Changing a nanobody against a DUF3052 family protein

The target is a DUF3052 family protein from Parenemella sanctibonifatiensis.

Target sequence: MTQPVADQMNIRRGDRLWIHATEGVRADIAEDIADGVELVDGAEGATVVCVALRAKADFDQLFANHSDKLPHFRAVWLAYPRGSRAGLDEETLGDLLETRGWKLGGHVAIDDLWSAVEALQA

Starting nanobody: QVQLQESGGGLVQPGGSLRLSCAASGSLAKYNIMGWYRQTPGNQRELVATITNRGRTNYADSLKGRFTISRENAENTVYLQMNSLKPEDTAIYYCKYLLFTEDDGSEAYWGQGTQVTVSS

Computed backbone of the complex, before any changes:
Amino acid sequence: MTQPVADQMNIRRGDRLWIHATEGVRADIAEDIADGVELVDGAEGATVVCVALRAKADFDQLFANHSDKLPHFRAVWLAYPRGSRAGLDEETLGDLLETRGWKLGGHVAIDDLWSAVEALQA
Amino acid sequence: QVQLQESGGGLVQPGGSLRLSCAASGSLAKYNIMGWYRQTPGNQRELVATITNRGRTNYADSLKGRFTISRENAENTVYLQMNSLKPEDTAIYYCKYLLFTEDDGSEAYWGQGTQVTVSS
Repeated sequence: MTQPVADQMNIRRGDRLWIHATEGVRADIAEDIADGVELVDGAEGATVVCVALRAKADFDQLFANHSDKLPHFRAVWLAYPRGSRAGLDEETLGDLLETRGWKLGGHVAIDDLWSAVEALQA
Repeated sequence: QVQLQESGGGLVQPGGSLRLSCAASGSLAKYNIMGWYRQTPGNQRELVATITNRGRTNYADSLKGRFTISRENAENTVYLQMNSLKPEDTAIYYCKYLLFTEDDGSEAYWGQGTQVTVSS
């Protein structure tokens, strides 16, 4: 059996986790977090963020609006719907990240519909 | 809007027990996470315990074993059983209700707090 999703995302004791994603993604992650991980309702004070992106415009807006905050999270996860008509996938997100001086880290299948990639500063 | 009604706080001697209750009402969500936080003056609220509406519990490391969180979904009520209380458990205890909105966001609702005092 595979590790719980939160473990694959390296979410661990002491983290303050903000999930800006669909109810299903939030529930799947929330049911698997370890003791000592706190779910928070916004980016303020968060150490790990998971943000759903449905189209390239969402990526652009995230980086345009939050470029000064993103480097300070311990981890940034970008969730995307698999098979999206908007063309987001692991390869496309890797290309988009490179244009911003970032790179791909890990990747996880969250559930049947959603995957996530880790965004690392290059 | 969600309203939270806390009860069960008070004064207790070291080694004693208290049971906190928090009932949620209003526009409740199907999937939600309820829990307890505590706060001493000059400090940020700290996690005590949470429980999902599917029963998954999450405790602060130092409190596991002494405190037990549970919930009654039919009444949208969460409980915190606090045993073997110590003076350092003295704090205002806040109930929290966390729900997820349709725009991928989340909202947290907080009770007004109930004082727990552990002293002789």

All structures and binding effects described here are computed, and none has been measured.

The first variant is p.Lys30Ser, in the binder's CDR1 (numbered straight along the chain, not by an antibody scheme). As a result of this change, predicted affinity toward the target is gained. Lys30 has no lasting contact with the target, and the serine only grazes target Glu23, so the contacts do little to explain the gain. Ser30 is carried forward, and this variant becomes the reference, the best design so far.

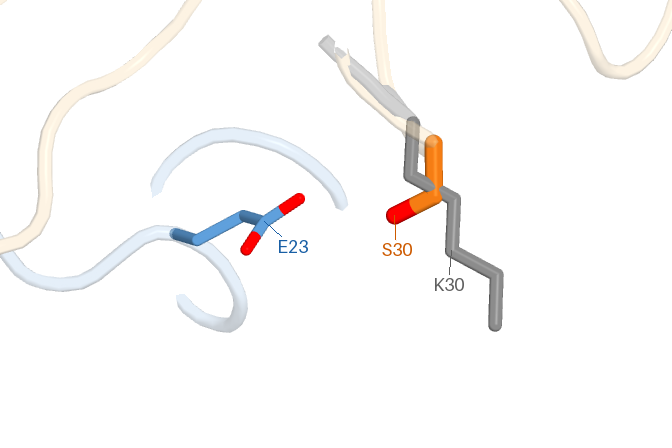
The p.Lys30Ser site near target Glu23, with the old side chain in gray, the new one in orange and target residues in blue. Throughout, dashed lines are the polar contacts of just the one model drawn; the discussion ignores those that don't recur across predictions.

Next is p.Asp104Gly, in CDR3. Seemingly, this variant's predicted affinity is much lower than that of the reference. Asp104 rests against target His20 and Ala21, hydrogen bonds through its backbone to Ala21 and Arg26, and forms a salt bridge with the target's Arg54. With glycine, the complex cannot be placed reliably. Glycine removes the charge and frees the backbone, which the loop in this particular reference may be unable to absorb.

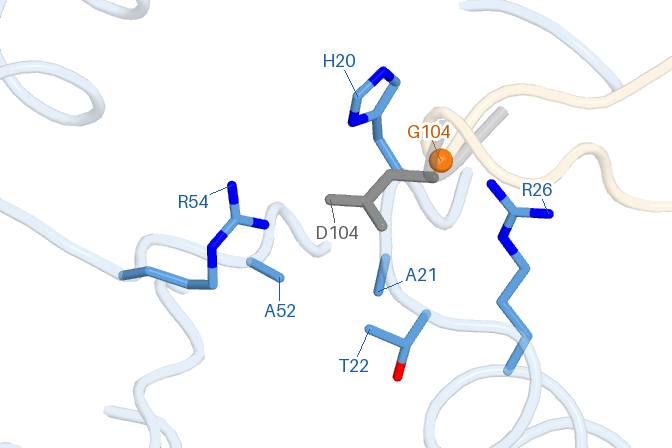
Close-up of p.Asp104Gly with target His20, Ala21, Arg26 and Arg54.

The p.Tyr31Trp variant, in CDR1, is expected to lose a great deal of affinity. Binder Tyr31 lies on a target helix, against Ala27 and Glu31, and hydrogen bonds to the glutamate. The tryptophan version has no dependable binding mode. Tryptophan is also aromatic, but it is bulkier and lacks the hydroxyl, so ring character alone is apparently not enough.

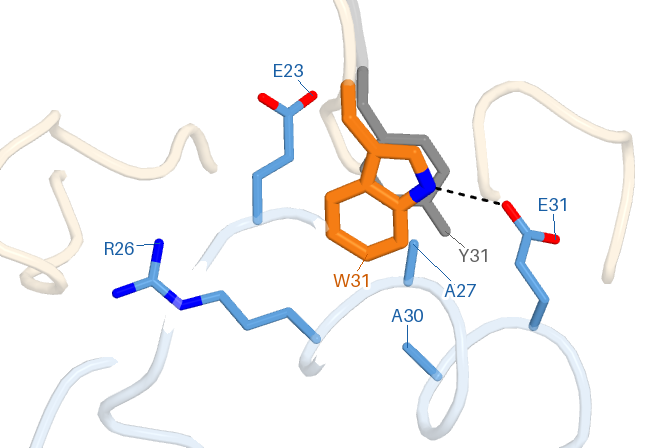
Close-up of p.Tyr31Trp with target Ala27, Ala30 and Glu31.

Under p.Arg56Met, in CDR2, modelled affinity goes down. Arg56 hydrogen bonds to the backbone of target Glu31 and Ile33 and leans on Glu31 and Asp32. Methionine retains only the contact with Glu31, and binder Tyr31 stops nestling against that same residue. A likely reason is that methionine has the reach but no donor for the backbone carbonyls, and no positive charge to complement this acidic stretch.

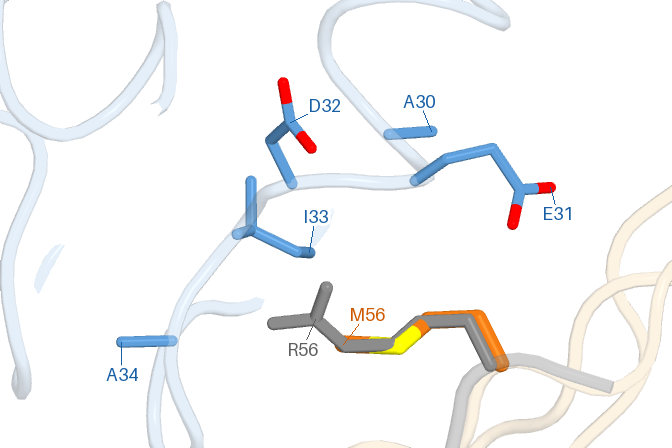
Close-up of p.Arg56Met with target Glu31, Asp32 and Ile33.

When p.Asp104Leu is introduced in CDR3, the predicted complex is much weaker. No trustworthy arrangement emerges to replace the aspartate's contacts with target His20, Ala21, Arg26 and Arg54. Leucine is similar in shape to aspartate but nonpolar, and a branched, greasy group may sit poorly among these mostly polar neighbors. The reference keeps Asp104.

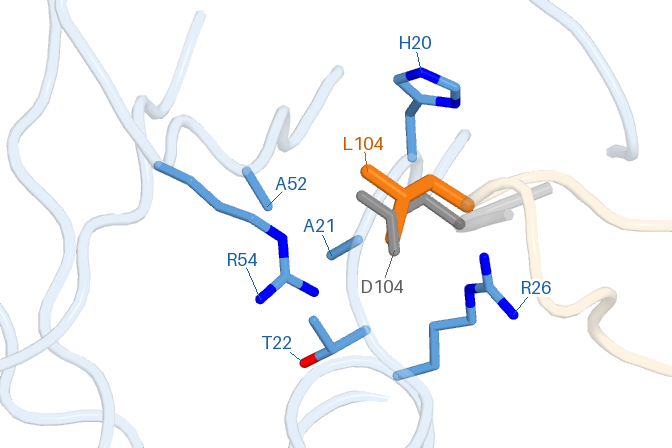
Close-up of p.Asp104Leu with target His20, Ala21, Arg26 and Arg54.

As a result of p.Asn58Lys, in CDR2, much of the computed affinity is lost. Asn58 sits against target Asp35 and hydrogen bonds to the backbone of Ala34, Gly36 and Val37, all in one loop. With lysine, the nanobody's position becomes uncertain. A positive charge might look attractive beside Asp35, but this site probably needs a short amide, which can both donate and accept hydrogen bonds at close range.

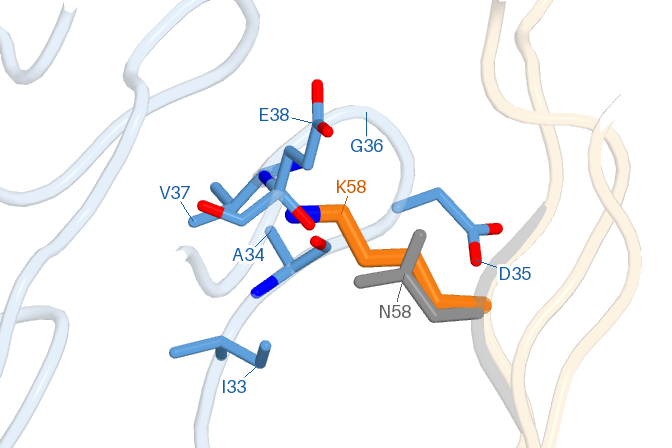
The p.Asn58Lys variant laid onto the reference pose, with target Ala34, Asp35, Gly36 and Val37.

The p.Ser106Thr variant, in CDR3, seems to have about the same predicted affinity as the reference. Serine and threonine both touch target Asp41. Threonine keeps the hydroxyl and adds a methyl group, which appears to fit without finding anything useful to do. Ser106 stays.

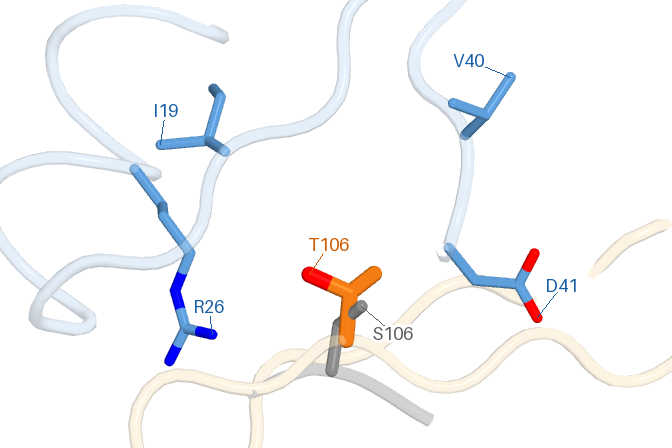
Close-up of p.Ser106Thr with target Val40 and Asp41.

The p.Thr57Leu variant, in CDR2, is predicted to lose affinity. Either residue only brushes target Asp35, but next door, binder Asn58 loses its hydrogen bond to the Ala34 backbone. The effect may be indirect: threonine favors an extended backbone, and replacing it could shift this part of CDR2. The direct contacts offer no explanation.

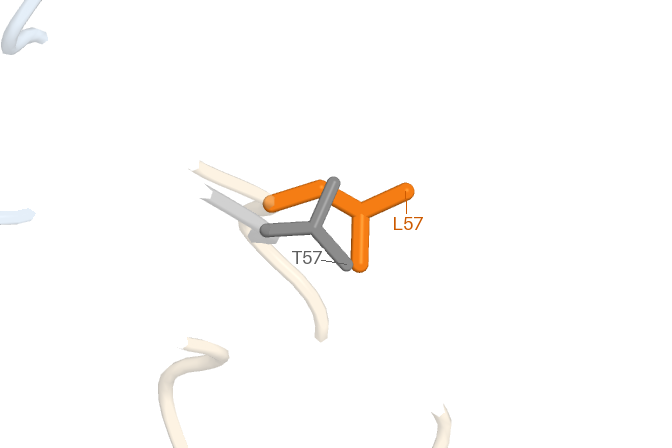
Close-up of p.Thr57Leu, with no target residue near enough to be drawn.

Under p.Tyr31Lys, in CDR1, computed affinity drops sharply. The tyrosine's fit against target Ala27 and Glu31 gives way to a complex with no settled orientation. Lysine could in principle pair with the glutamate, but a flexible charged chain is presumably a poor substitute for a flat ring that covers the helix and holds a hydroxyl in place.

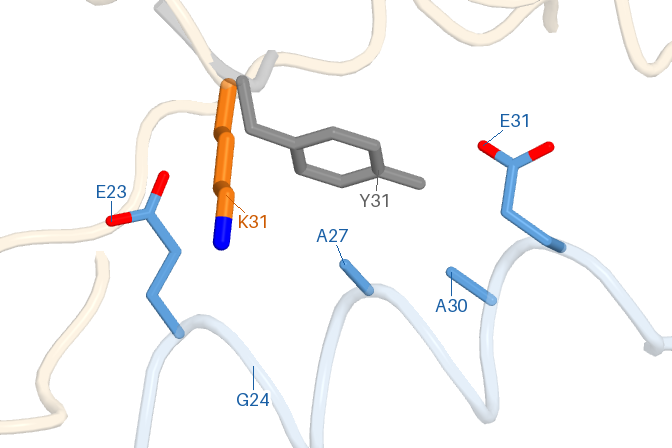
The p.Tyr31Lys variant laid onto the reference pose, with target Ala27, Ala30 and Glu31.

When p.Arg56Lys in CDR2 and p.Ala108Ile in CDR3 are introduced together, the modelled complex is tighter. Lys56 still touches target Glu31 and hydrogen bonds to the Ile33 backbone, though it gives up arginine's bond to the Glu31 backbone and its contact with Asp32. Ile108 sits against target Asp41, as alanine does, but offers more nonpolar surface. Binder Asn58 again loses its bond to Ala34, so that bond is evidently dispensable.

Lysine preserves the charge and donor ability that methionine lacks, and isoleucine may fill space better. Neither change is tested alone, however, so neither can be given the credit. Both enter the reference.

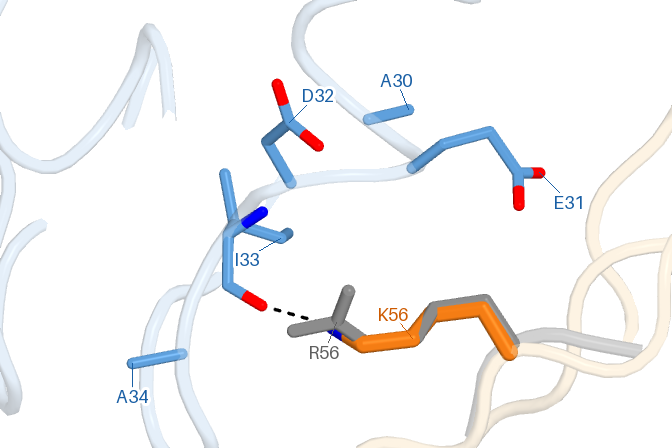
Close-up of p.Arg56Lys with target Glu31, Asp32 and Ile33.

As a result of p.Arg54His, in the binder's CDR2, a large share of the predicted affinity is lost. This arginine, not to be confused with the target's own Arg54, lies against target Glu31. With histidine there is no convincing docked arrangement. Histidine is shorter and mostly neutral, so the loss suggests that a long, positive side chain matters beside this acidic helix.

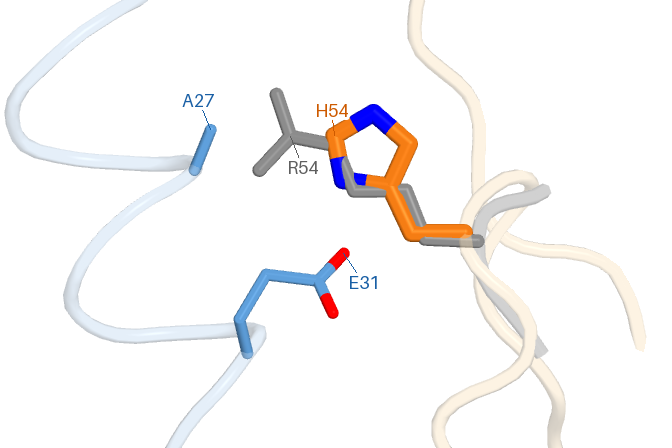
Close-up of p.Arg54His with target Ala27 and Glu31.

Seemingly, the computed affinity of p.Asp104Lys, in CDR3, is lower than that of the reference. Lysine still touches target His20 and Ala21, and its backbone hydrogen bonds to His20 and Arg26. The backbone pairing with Ala21 disappears, as does the salt bridge to target Arg54. Putting a long cation near that arginine is plausibly unfavorable, and it may disturb the backbone fit as well.

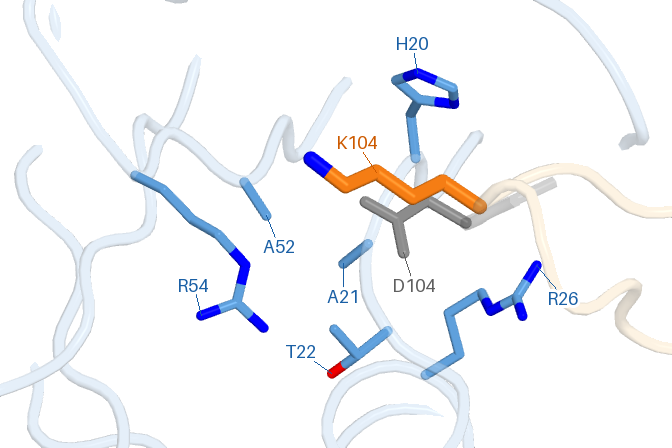
Close-up of p.Asp104Lys with target His20, Ala21, Arg26 and Arg54.

The p.Tyr59Arg variant, in CDR2, is expected to lose affinity. Both residues use their backbone to hydrogen bond to target Asp35 and Gly36, and binder Asn58 even recovers its bond to Ala34. These contacts do not account for the decline. The tyrosine ring may help support the nanobody's own structure, but that is a guess. Tyr59 is retained.

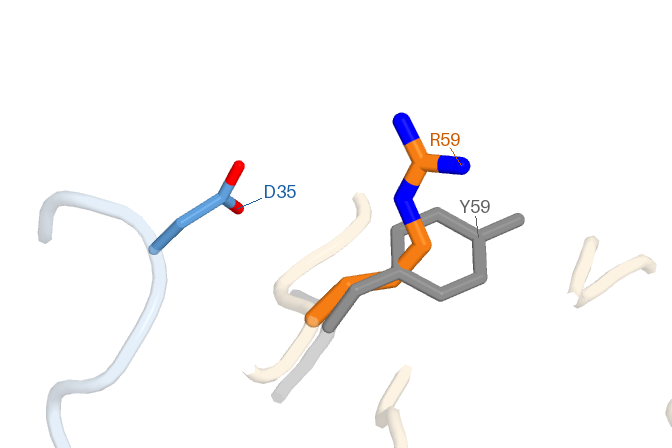
Close-up of p.Tyr59Arg with target Asp35.

Under p.Leu98Phe, in CDR3, predicted affinity goes up. Leucine touches target Leu39, while phenylalanine reaches both Leu39 and Val40. The surroundings adjust too: binder Tyr31 now meets target Ala30, Phe100 trades Glu23 for Ile19, and Ser106 settles against Asp41. Meanwhile, binder Tyr59 loses its backbone pairing with Gly36, and Asp104 its backbone bond to Arg26.

The larger ring probably fills a hydrophobic patch more fully, with better nonpolar contact outweighing the lost hydrogen bonds. Phe98 joins the reference.

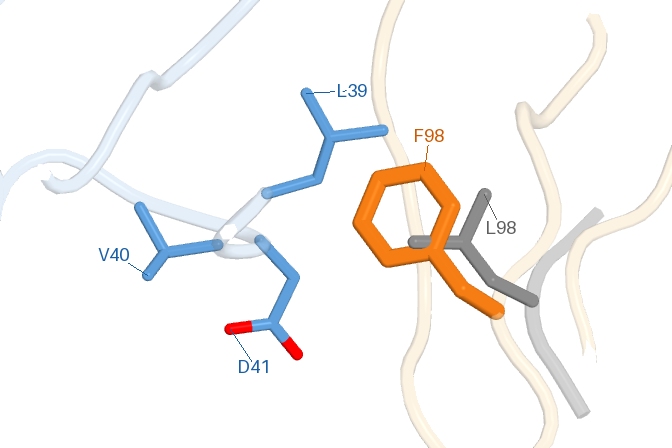
Close-up of p.Leu98Phe with target Leu39, Val40 and Asp41.

When p.Ser30Arg is introduced in CDR1, the modelled complex is essentially no different in strength. Neither residue keeps a consistent contact with the target. Since arginine is tolerated, the earlier gain from removing lysine is hard to blame on positive charge or length alone. Ser30 remains.

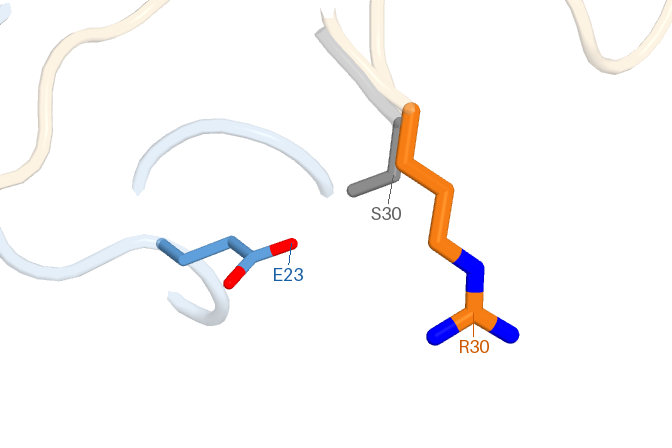
Close-up of p.Ser30Arg with target Glu23.

As a result of p.Tyr31Met, in CDR1, predicted affinity is lost. Tyr31 now spans target Ala27, Ala30 and Glu31 and hydrogen bonds to the glutamate, whereas methionine touches only Ala27. Farther away, binder Ile108 loses a backbone bond to target Asp41. Taken with tryptophan and lysine, this suggests the site needs tyrosine's particular combination of ring size and hydroxyl.

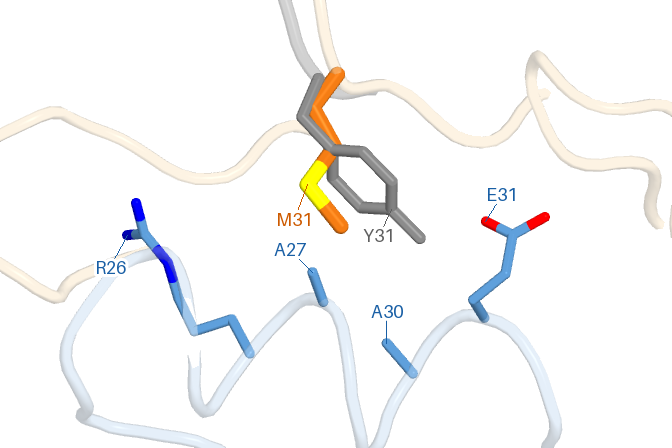
Close-up of p.Tyr31Met with target Ala27, Ala30 and Glu31.

Now p.Asp104Gly is tried again, in a reference that has since acquired Lys56, Phe98 and Ile108. This time the variant's predicted affinity comes out higher. Glycine keeps the backbone pairing with target Ala21, but gives up the other contacts with His20 and Ala21 and the salt bridge to target Arg54. Binder Gly105 also loses its backbone bond to target Arg26.

A gain with only contacts lost is not explained by the contacts. Perhaps the intervening changes hold CDR3 well enough that the aspartate is no longer needed, and glycine lets the turn relax. Which of them makes the difference is unknown, but the same change clearly can have opposite predicted effects in different backgrounds. Gly104 is kept.

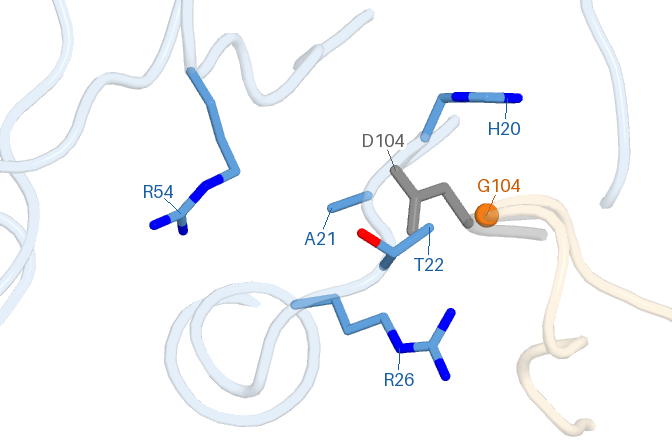
Close-up of p.Asp104Gly with target His20, Ala21, Arg26 and Arg54.

This last variant is the best overall, combining p.Lys30Ser, p.Arg56Lys, p.Leu98Phe, p.Asp104Gly and p.Ala108Ile. It is predicted to bind far better than the starting nanobody, with a confidently modelled interface.

Final nanobody: QVQLQESGGGLVQPGGSLRLSCAASGSLASYNIMGWYRQTPGNQRELVATITNRGKTNYADSLKGRFTISRENAENTVYLQMNSLKPEDTAIYYCKYFLFTEDGGSEIYWGQGTQVTVSS

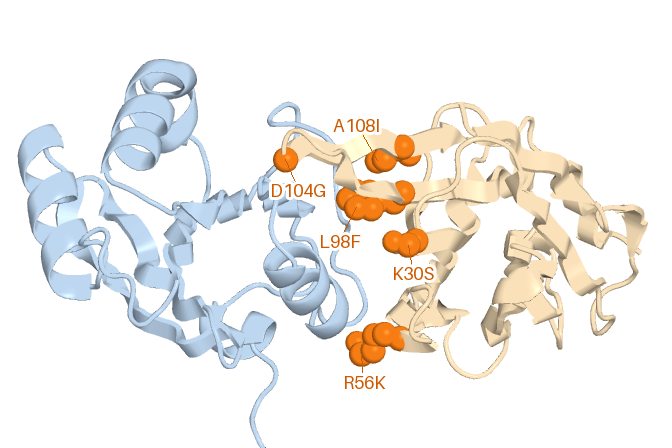
The whole final complex, with the target in pale blue, the binder in pale orange and side chains that differ from the start as orange spheres.

So what does this target want? On its helix from Arg26 to Glu31, the predictions favor tyrosine at binder position 31, covering the alanines and hydrogen bonding to Glu31. They also favor long, positive side chains nearby: binder Arg54, which forms a salt bridge with target Asp28 in the final model, and lysine or arginine at 56, bonding to the Ile33 backbone. The target loop that follows suits a compact amide at binder position 58.

In CDR3, the predictions favor Phe98 against target Leu39, and are compatible with isoleucine at 108 against Val40 and Asp41 and a small hydroxyl residue at 106. Position 104 pairs its backbone with target Ala21, preferring aspartate in the early background and glycine in the final one. Other binder residues contribute but are untested: Phe100 against Ile19, Arg26 and Ala30, Tyr37 bonding to Glu38, Lys96 bonding to the Leu39 backbone, and Asp61 and Lys64 in salt bridges with Arg13 and Asp35, respectively.

The predictions argue against tryptophan, lysine or methionine at binder position 31, histidine at 54, methionine at 56, leucine at 57, lysine at 58, arginine at 59, and leucine or lysine at 104. Although much of this target surface is acidic, none of the variants that add a positive charge improves predicted binding, so the favored approach is to keep the well-placed charges and improve the nonpolar fit around them.